User: Which surface of the target does this nanobody design cover? The target is the S1 motif domain of ribonuclease E from Mycobacterium tuberculosis.

Target sequence: GNIYLGIVQNVLPSMEAAFVDIGRGRNGVLYAGEVNWDAAGLGGADRKIEQALKPGDYVVVQVSKDPVGHKGARLTTQ

Starting nanobody: EVQLVESGGGVVQPGGSLRLSCVASRINFRESIMAWYRQTPGNQRDWLATIDSDGTTYYADSVKGRFTVSRDNAKNTVYLQMNSLRPEDTALYYCRDYLEGYWGQGTLVTVSS

Structure prediction before any mutation:
């Protein structure tokens, strides 16, 4: 999938996910399971979405699934 | 155009139950990630629950155990079953399609004696 420089909009620890603006009115969901924890420098118990990302952060993401009929996408940092 | 229409709001006594519906049109509902939020006057919209396309659910701590989100892909509908309602659950309830970023117009839930 395509690669974007996104801006984190919300971090939802209870959902273990972040909502990311990927430009032009498009949004994506980055689940904790799609985060490259090694690249984030986090291990063990620190592997939580709120430890990797904060609202306002820039993050390089790749579309892992781009459902037909939607502007937004599922994202990965892997 | 994409539309999300919430319904099922109303007045209910504390301890009561209510089921909200959100019908989505003109989206690929089977691949959608649907969520419920609520809002009281003067406050930001609070996330309550999310249901992914595969049926996986997530809940805010404030509603876990009382609210259940579900979906019916054949009807393009997401539901919020609300049990053990409290006066503090009084709010305008919205559904959201995360991938499209759209919101519905909301349905009002009032919990009072």
């Amino acid at each position: 999938g395509n690669i974007y420089l996104g801006i984190v909009q919300n971090v939802l620890p209870s959902m273990e996910a972040a909502f990311v603006d990927i430009g032009r009115g498009r949004n994506g969901v980055l689940y904790a399971g799609e985060v490259n924890w090694d690249a984030a420098g986090l291990g063990g118990a620190d592997r939580k979405i709120e430890q990797a990302l904060k609202p306002g952060d820039y993050v390089v993401v790749q579309v892992s699934k781009d459902p037909v009929g939607h502007k937004g996408a599922r994202l990965t940092t892997q | 155009e994409v539309q999300l229409v919430e319904s099922g709001g109303g007045v209910v006594q504390p301890g009561g139950s209510l089921r909200l519906s959100c019908v989505a049109s003109r989206i690929n509902f089977r691949e959608s990630i649907m969520a419920w939020y609520r809002q009281t006057p003067g406050n930001q919209r609070d996330w309550l629950a999310t249901i992914d396309s595969d049926g996986t659910t997530y809940y805010a701590d404030s509603v876990k155990g009382r609210f259940t989100v579900s979906r019916d892909n054949a009807k393009n509908t997401v539901y919020l079953q609300m049990n053990s309602l409290r006066p503090e659950d009084t709010a305008l309830y919205y559904c959201r399609d995360y991938l499209e970023g759209y919101w519905g117009q909301g349905t009002l839930v009032t919990v009072s004696s």

Advisor: The modelled site spans strands bearing target N10, L12, F19 and V29, a helical turn from P13 to M15, and loops at G25 to N27 and G69 to G72. Numbering is sequential along each chain, without an antibody scheme. Every structure and outcome here is computed, and none is measured.

User: The starting binder has no reliable pose, so its contacts are unknown. With R96Y, Y98V and E100Y in CDR3, its third binding loop, is it predicted to become less sticky?

Advisor: Yes, less sticky in the prediction. It still lacks a reliable pose, so contacts cannot say why.

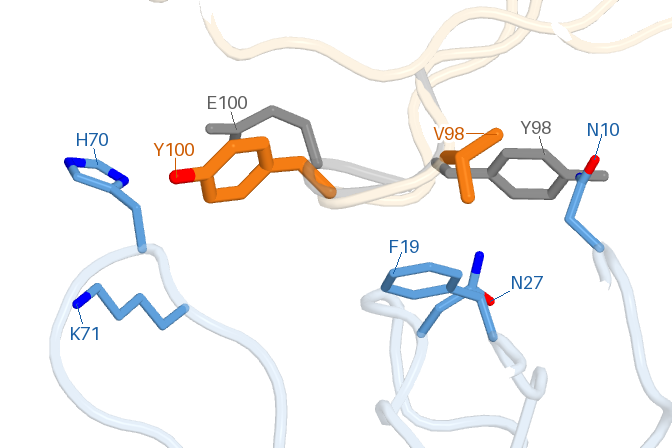
Y98V and E100Y near target F19, H70 and K71, with the old binder laid onto the new pose, old side chains gray, new ones orange and target residues blue. In every panel, a dashed line is a polar contact in that particular model; the text goes by what most predictions agree on, which may be fewer bonds.

User: Choose one label for E31V in CDR1, S53E in CDR2 and L99Q in CDR3: beneficial, detrimental or neutral.

Advisor: Detrimental, as computed, with no dependable structure to explain it. The start remains the baseline, the design that each new one is built on and compared with.

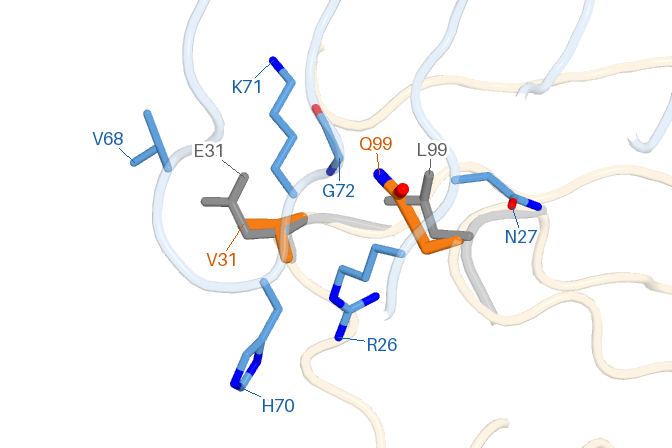
L99Q and E31V near target R26, H70 and K71.

User: What do T50I and Y58I in CDR2, plus L99I, do to the predicted strength of the complex?

Advisor: They weaken it in the model, and the binder's placement stays uncertain.

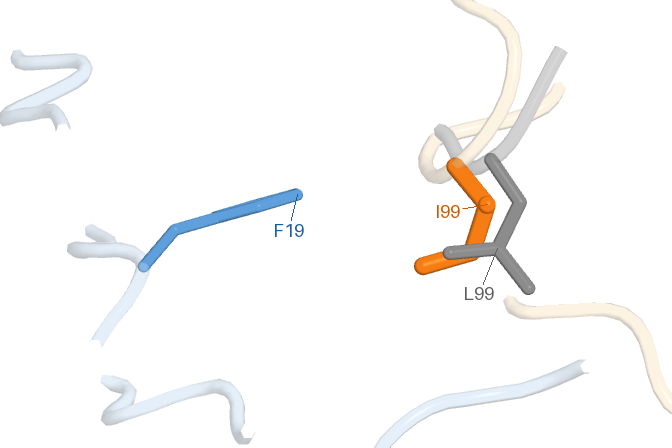
L99I beside target F19.

User: With N28S in CDR1 and Y58L, is the binder expected to lose stickiness?

Advisor: Yes, it is predicted to, again without contacts firm enough to interpret.

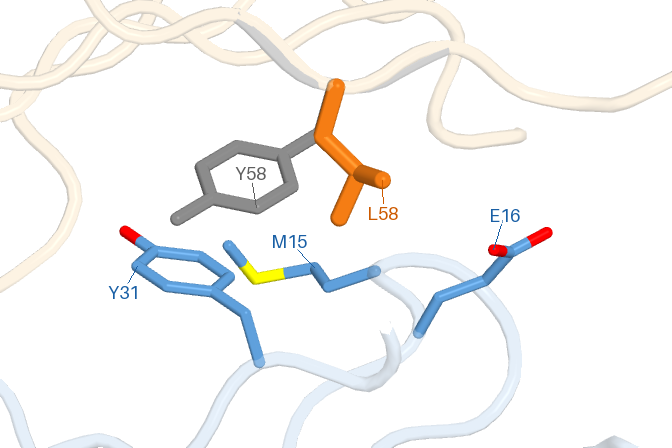
Y58L near target M15, E16 and Y31.

User: Which label fits E31W with the CDR2 edits D52Q and Y59Q?

Advisor: Detrimental, by prediction. No clear pose emerges, and the baseline is still the start.

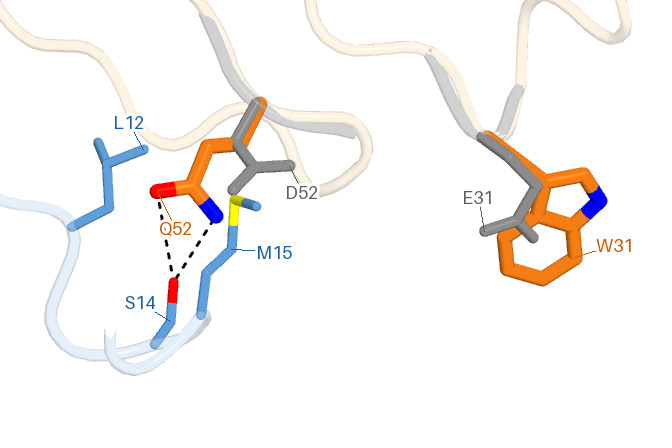
D52Q and E31W near target L12, S14 and M15.

User: What do Y58F and R96L do to the complex?

Advisor: They are predicted to strengthen it, and both enter the baseline. The binder now has a credible pose, with F58 against target M15 and Y31, while L96 makes no consistent contact. Dropping tyrosine's hydroxyl may suit those hydrophobic neighbours, and removing arginine may ease the approach to a site with positive charges. Neither edit can be credited alone.

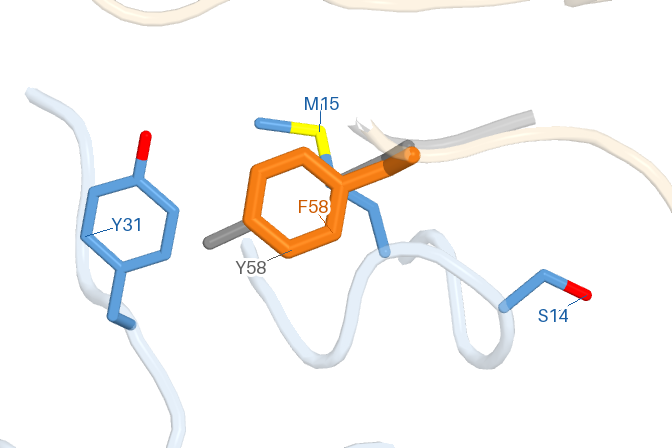
Y58F near target S14, M15 and Y31.

User: Binder S32, Y59 and G101, one in each CDR, graze target H70, S14 and N27 respectively. Do S32A, Y59V and G101H reduce predicted stickiness?

Advisor: Yes, the model has it less sticky, so the baseline stays. The pose becomes uncertain again, which those faint contacts do little to explain.

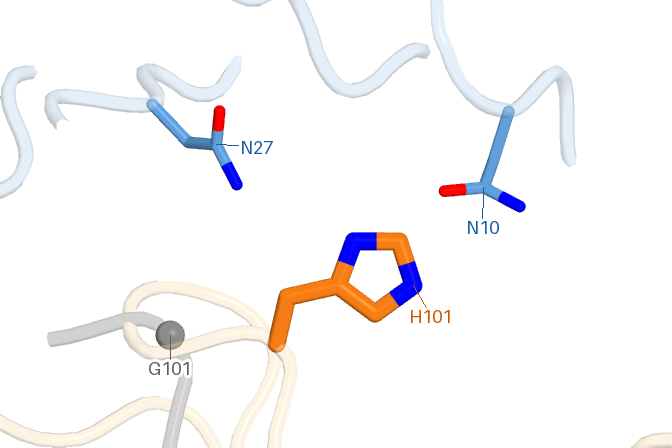
G101H near target N10 and N27.

User: Binder N28 hydrogen-bonds to target V68 and H70, Y98 rests on target F19, and L99 lies against target H70, G72 and A73. How would you label N28E, Y98E and L99F?

Advisor: Beneficial, by a large predicted margin, and this becomes the baseline. The pose shifts. E28 forms salt bridges with target R26 and K71. E98 still lies on target F19 and hydrogen-bonds to N10, while F99 nestles among target F19, R26, V29, H70, K71 and G72. The backbones of both CDR3 residues bond to target N27.

Elsewhere, binder E31 gains a backbone bond to target K71, and binder I33 trades target V29 for M15. Charge pairing and broader aromatic packing probably help, though their shares cannot be separated.

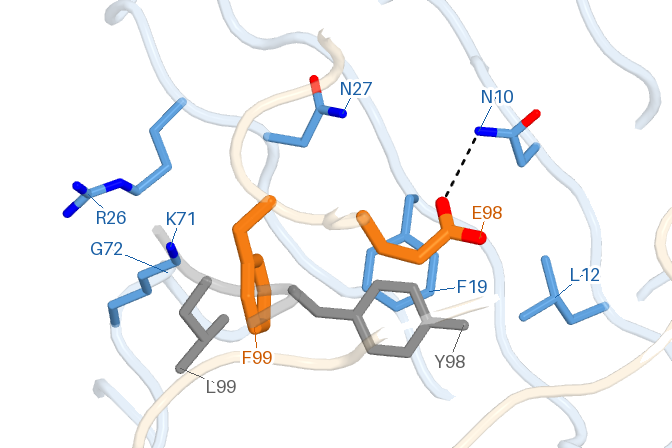
L99F and Y98E near target N10, F19, R26, N27 and K71.

User: Binder S32 only brushes target K71, while E100 forms salt bridges with target R26 and K71. What do S32E and E100Q do to the complex?

Advisor: They greatly weaken it in the prediction. E32 pairs with target R26, but Q100 merely rests against that arginine, and binder E28 loses its bridge to it. An acid at 32 apparently cannot replace one at 100 that reaches both positive residues.

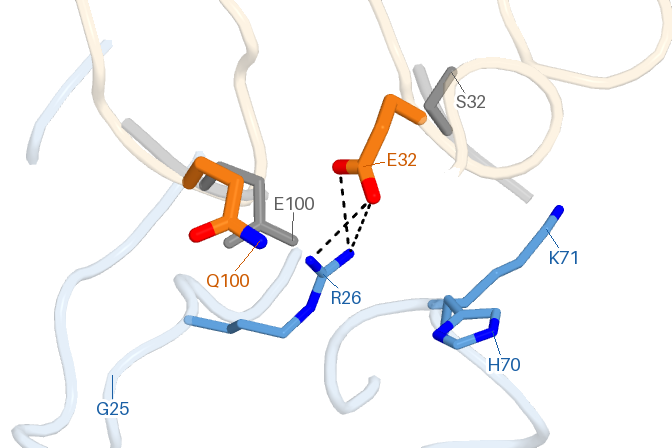
E100Q and S32E near target R26 and K71.

User: Binder F58 sits on target S14 and M15, and F99 spans target F19, V29 and the H70 loop. With F58I and F99R, does modelled stickiness fall?

Advisor: Yes, it is predicted to fall sharply, and no trustworthy pose remains. Two aromatic rings are gone, and arginine plausibly faces repulsion from target R26 and K71.

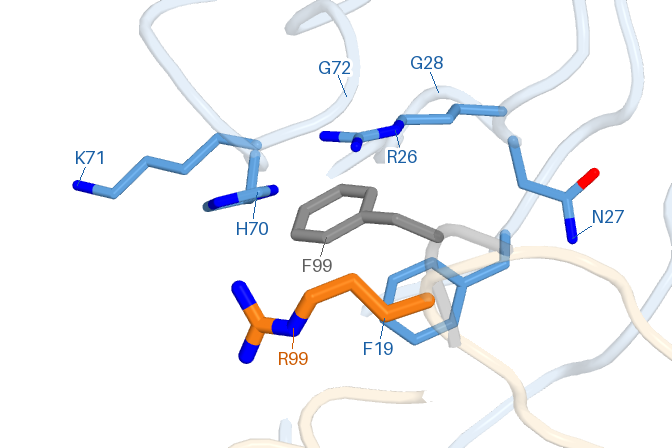
F99R near target F19, R26, H70 and K71.

User: Binder S53 skims target G69 and H70, while F99 and E100 have the contacts just described. Which label suits S53N, F99L and E100D?

Advisor: Strongly detrimental, as modelled. N53 hardly reaches target K71, L99 loses target V29 and H70, and D100 bridges only to target R26. Binder E28 also loses its bridge to R26. These edits look conservative, but the smaller side chains at 99 and 100 seem to lack the necessary reach.

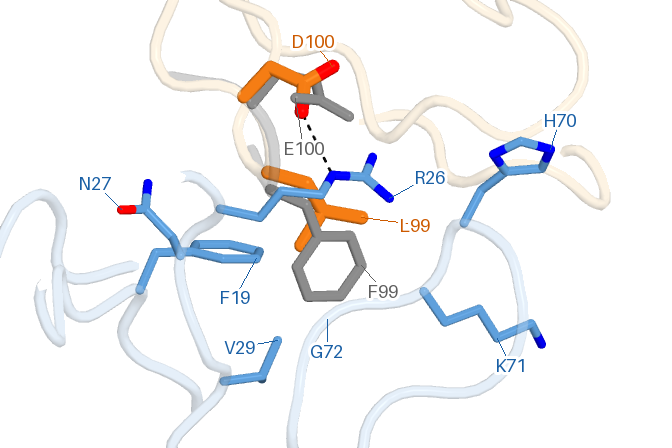
F99L and E100D near target R26, V29, H70 and K71.

User: In CDR1, I33 contacts target M15, F19 and H70. In CDR2, T50 touches target L12 and M15, and D52 hydrogen-bonds to target H70. What do I33Y, T50V and D52L do to the complex?

Advisor: They strengthen it, by prediction, and all three join the baseline. Y33 keeps the same three partners, V50 keeps target L12, and L52 exchanges the hydrogen bond for packing against target M15. Binder E98 also gains contact with target L12. A larger ring and two less polar side chains probably match this hydrophobic patch better.

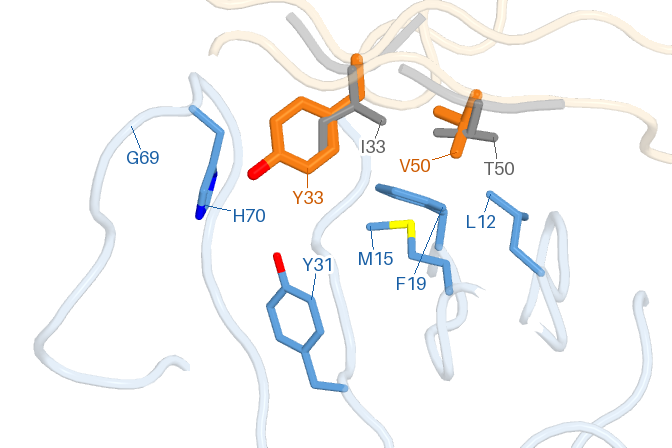
I33Y and T50V near target L12, M15, F19 and H70.

User: Binder E28 now bridges to target R26 and, like E31, leans on target K71. E98 engages target N10, L12, F19 and N27. Are E28N, E31S and E98N expected to make the binder less sticky?

Advisor: Yes, far less sticky in the model, which can no longer place it reliably. Removing three negative charges likely drains the attraction to target R26 and K71.

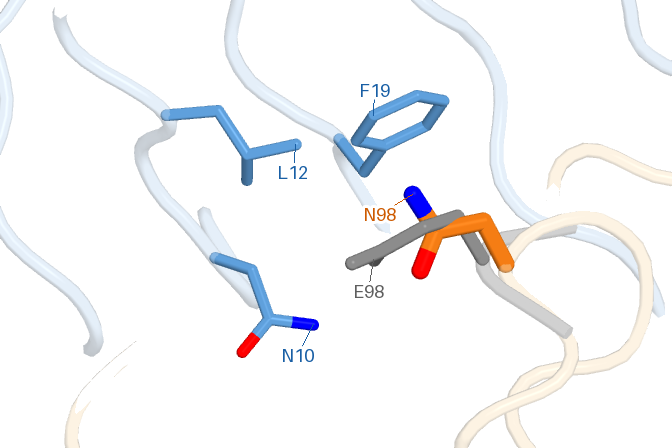
E98N near target N10, L12 and F19.

User: Binder S32 grazes target K71, S53 hydrogen-bonds to the backbone of target G69, and F99 touches target F19, V29 and H70 through G72. What is your label for S32L, S53D and F99L?

Advisor: Detrimental, as predicted. L32 finds no lasting partner, and D53 gains a salt bridge to target K71. L99 keeps its backbone bond to target N27 but packs only against F19. Binder E28 loses its contacts, and Y33 loses target M15. The new bridge seems insufficient to offset these losses.

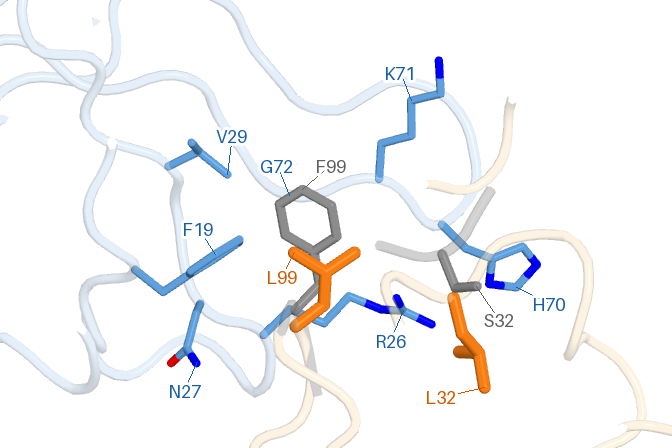
F99L and S32L near target F19, V29, H70 and K71.

User: Binder S32 and L96 make only glancing contact, with target K71 and N10 respectively. What do S32R and L96I do to the complex?

Advisor: They are computed to weaken it greatly. I96 still just grazes target N10. R32 hydrogen-bonds to target H70 and lies against it, but brings positive charge close to target R26. Binder E28 and D97 lose their salt bridges to target R26 and K71 respectively. Disrupted charge pairing is the likelier cause, though S32R is not tested alone.

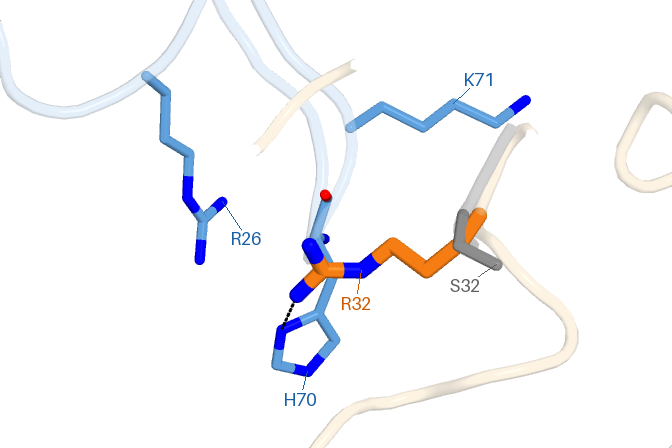
S32R near target R26, H70 and K71.

User: Binder E31 leans on target K71, and E98 and F99 both cover target F19 and bond to N27. Do E31S, E98R and F99I lower the expected stickiness?

Advisor: Yes, the predicted drop is large, and the pose becomes unreliable. Reversing a charge and removing a ring at the heart of the interface may both contribute.

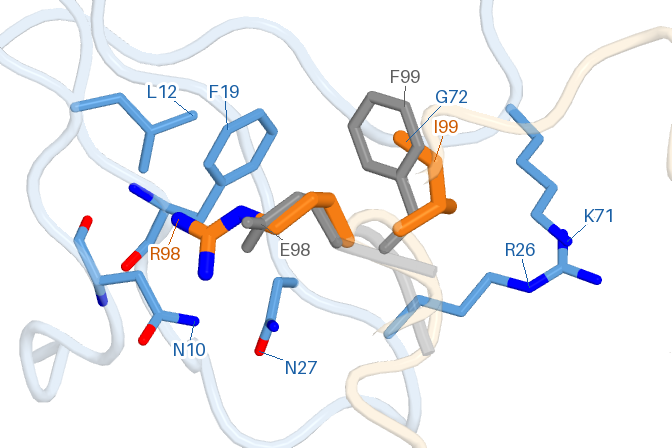
F99I and E98R near target N10, F19, R26 and K71.

User: Binder Y59 bonds through its backbone to target S14, D97 in CDR3 pairs with target K71, and E98 hydrogen-bonds to target N10. Are Y59M, D97Y and E98F beneficial, detrimental or neutral?

Advisor: Very detrimental, according to the prediction. The pose shifts. M59 keeps the backbone bond, but Y97 only brushes target H70. F98 packs against target F19 and N27 through V29, without the bond to N10, and binder E28 loses its salt bridge. New contacts, including binder V50 on target F19, apparently cannot repay the lost polar interactions.

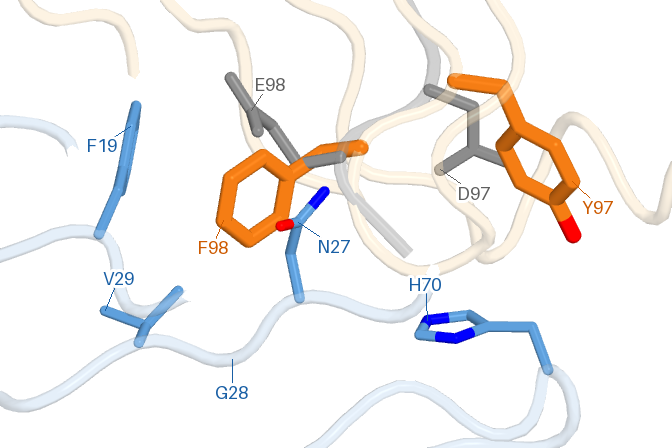
E98F and D97Y near target F19, N27, V29 and H70.

User: Binder E28 pairs with target R26, Y33 covers target M15, F19 and H70, and E98 reaches target N10, L12 and F19. What do E28D, Y33V and E98W do to the complex?

Advisor: They weaken it severely in the model, leaving no dependable pose. A shorter acid, a lost ring and a bulky replacement for E98 are all plausible causes, but there are no new contacts to decide among them.

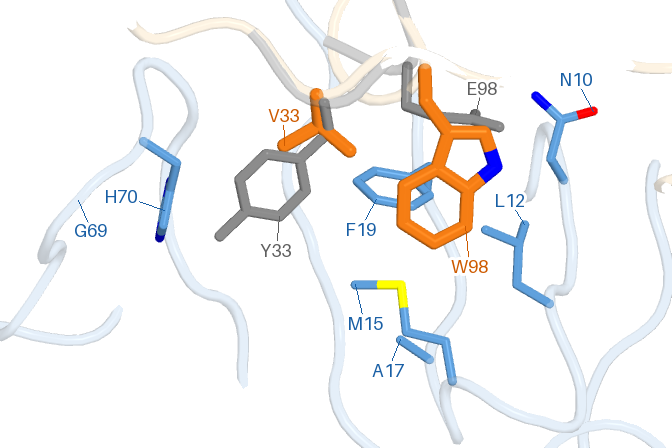
E98W and Y33V near target N10, M15, F19 and H70.

User: Which design comes out best overall?

Advisor: The one carrying N28E, I33Y, T50V, D52L, Y58F, R96L, Y98E and L99F. It is predicted to bind far better than the start, with a confidently modelled interface.

Its sequence: EVQLVESGGGVVQPGGSLRLSCVASRIEFRESYMAWYRQTPGNQRDWLAVILSDGTTFYADSVKGRFTVSRDNAKNTVYLQMNSLRPEDTALYYCLDEFEGYWGQGTLVTVSS

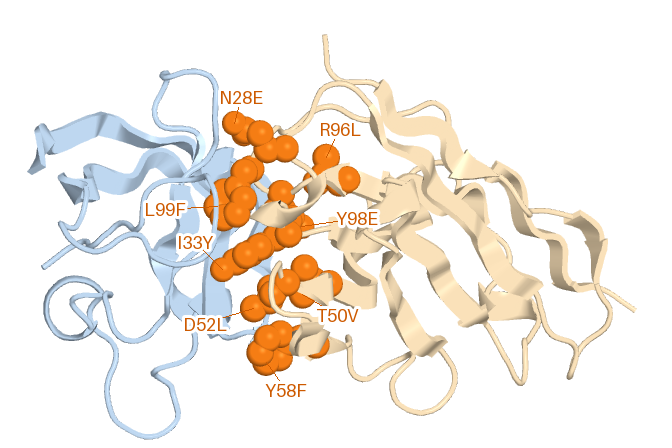
The whole final complex, with the target pale blue, the binder pale orange and side chains that differ from the start as orange spheres.

User: What does this target want from a binder?

Advisor: The predictions favor hydrophobic packing bordered by acids. Binder F99 spans target F19, V29 and the H70 loop, while binder Y33, V50, L52, F58 and framework W47 cover the patch around target L12 and M15. Binder E28, D97 and E100 pair with target R26, K71 or both.

They also favor glutamate at binder position 98, which packs against target L12 and F19 and joins framework Y37 in hydrogen-bonding to target N10. Backbone bonds from binder 98 and 99 to target N27 hold CDR3 alongside.

The predictions argue against giving up the ring at binder 99, removing or shortening those acids, or putting arginine at 32, 98 or 99. Serine looks safest at 32, since every replacement appears in a design predicted to be weaker. Because all edits come in groups, these preferences for single positions remain inferences.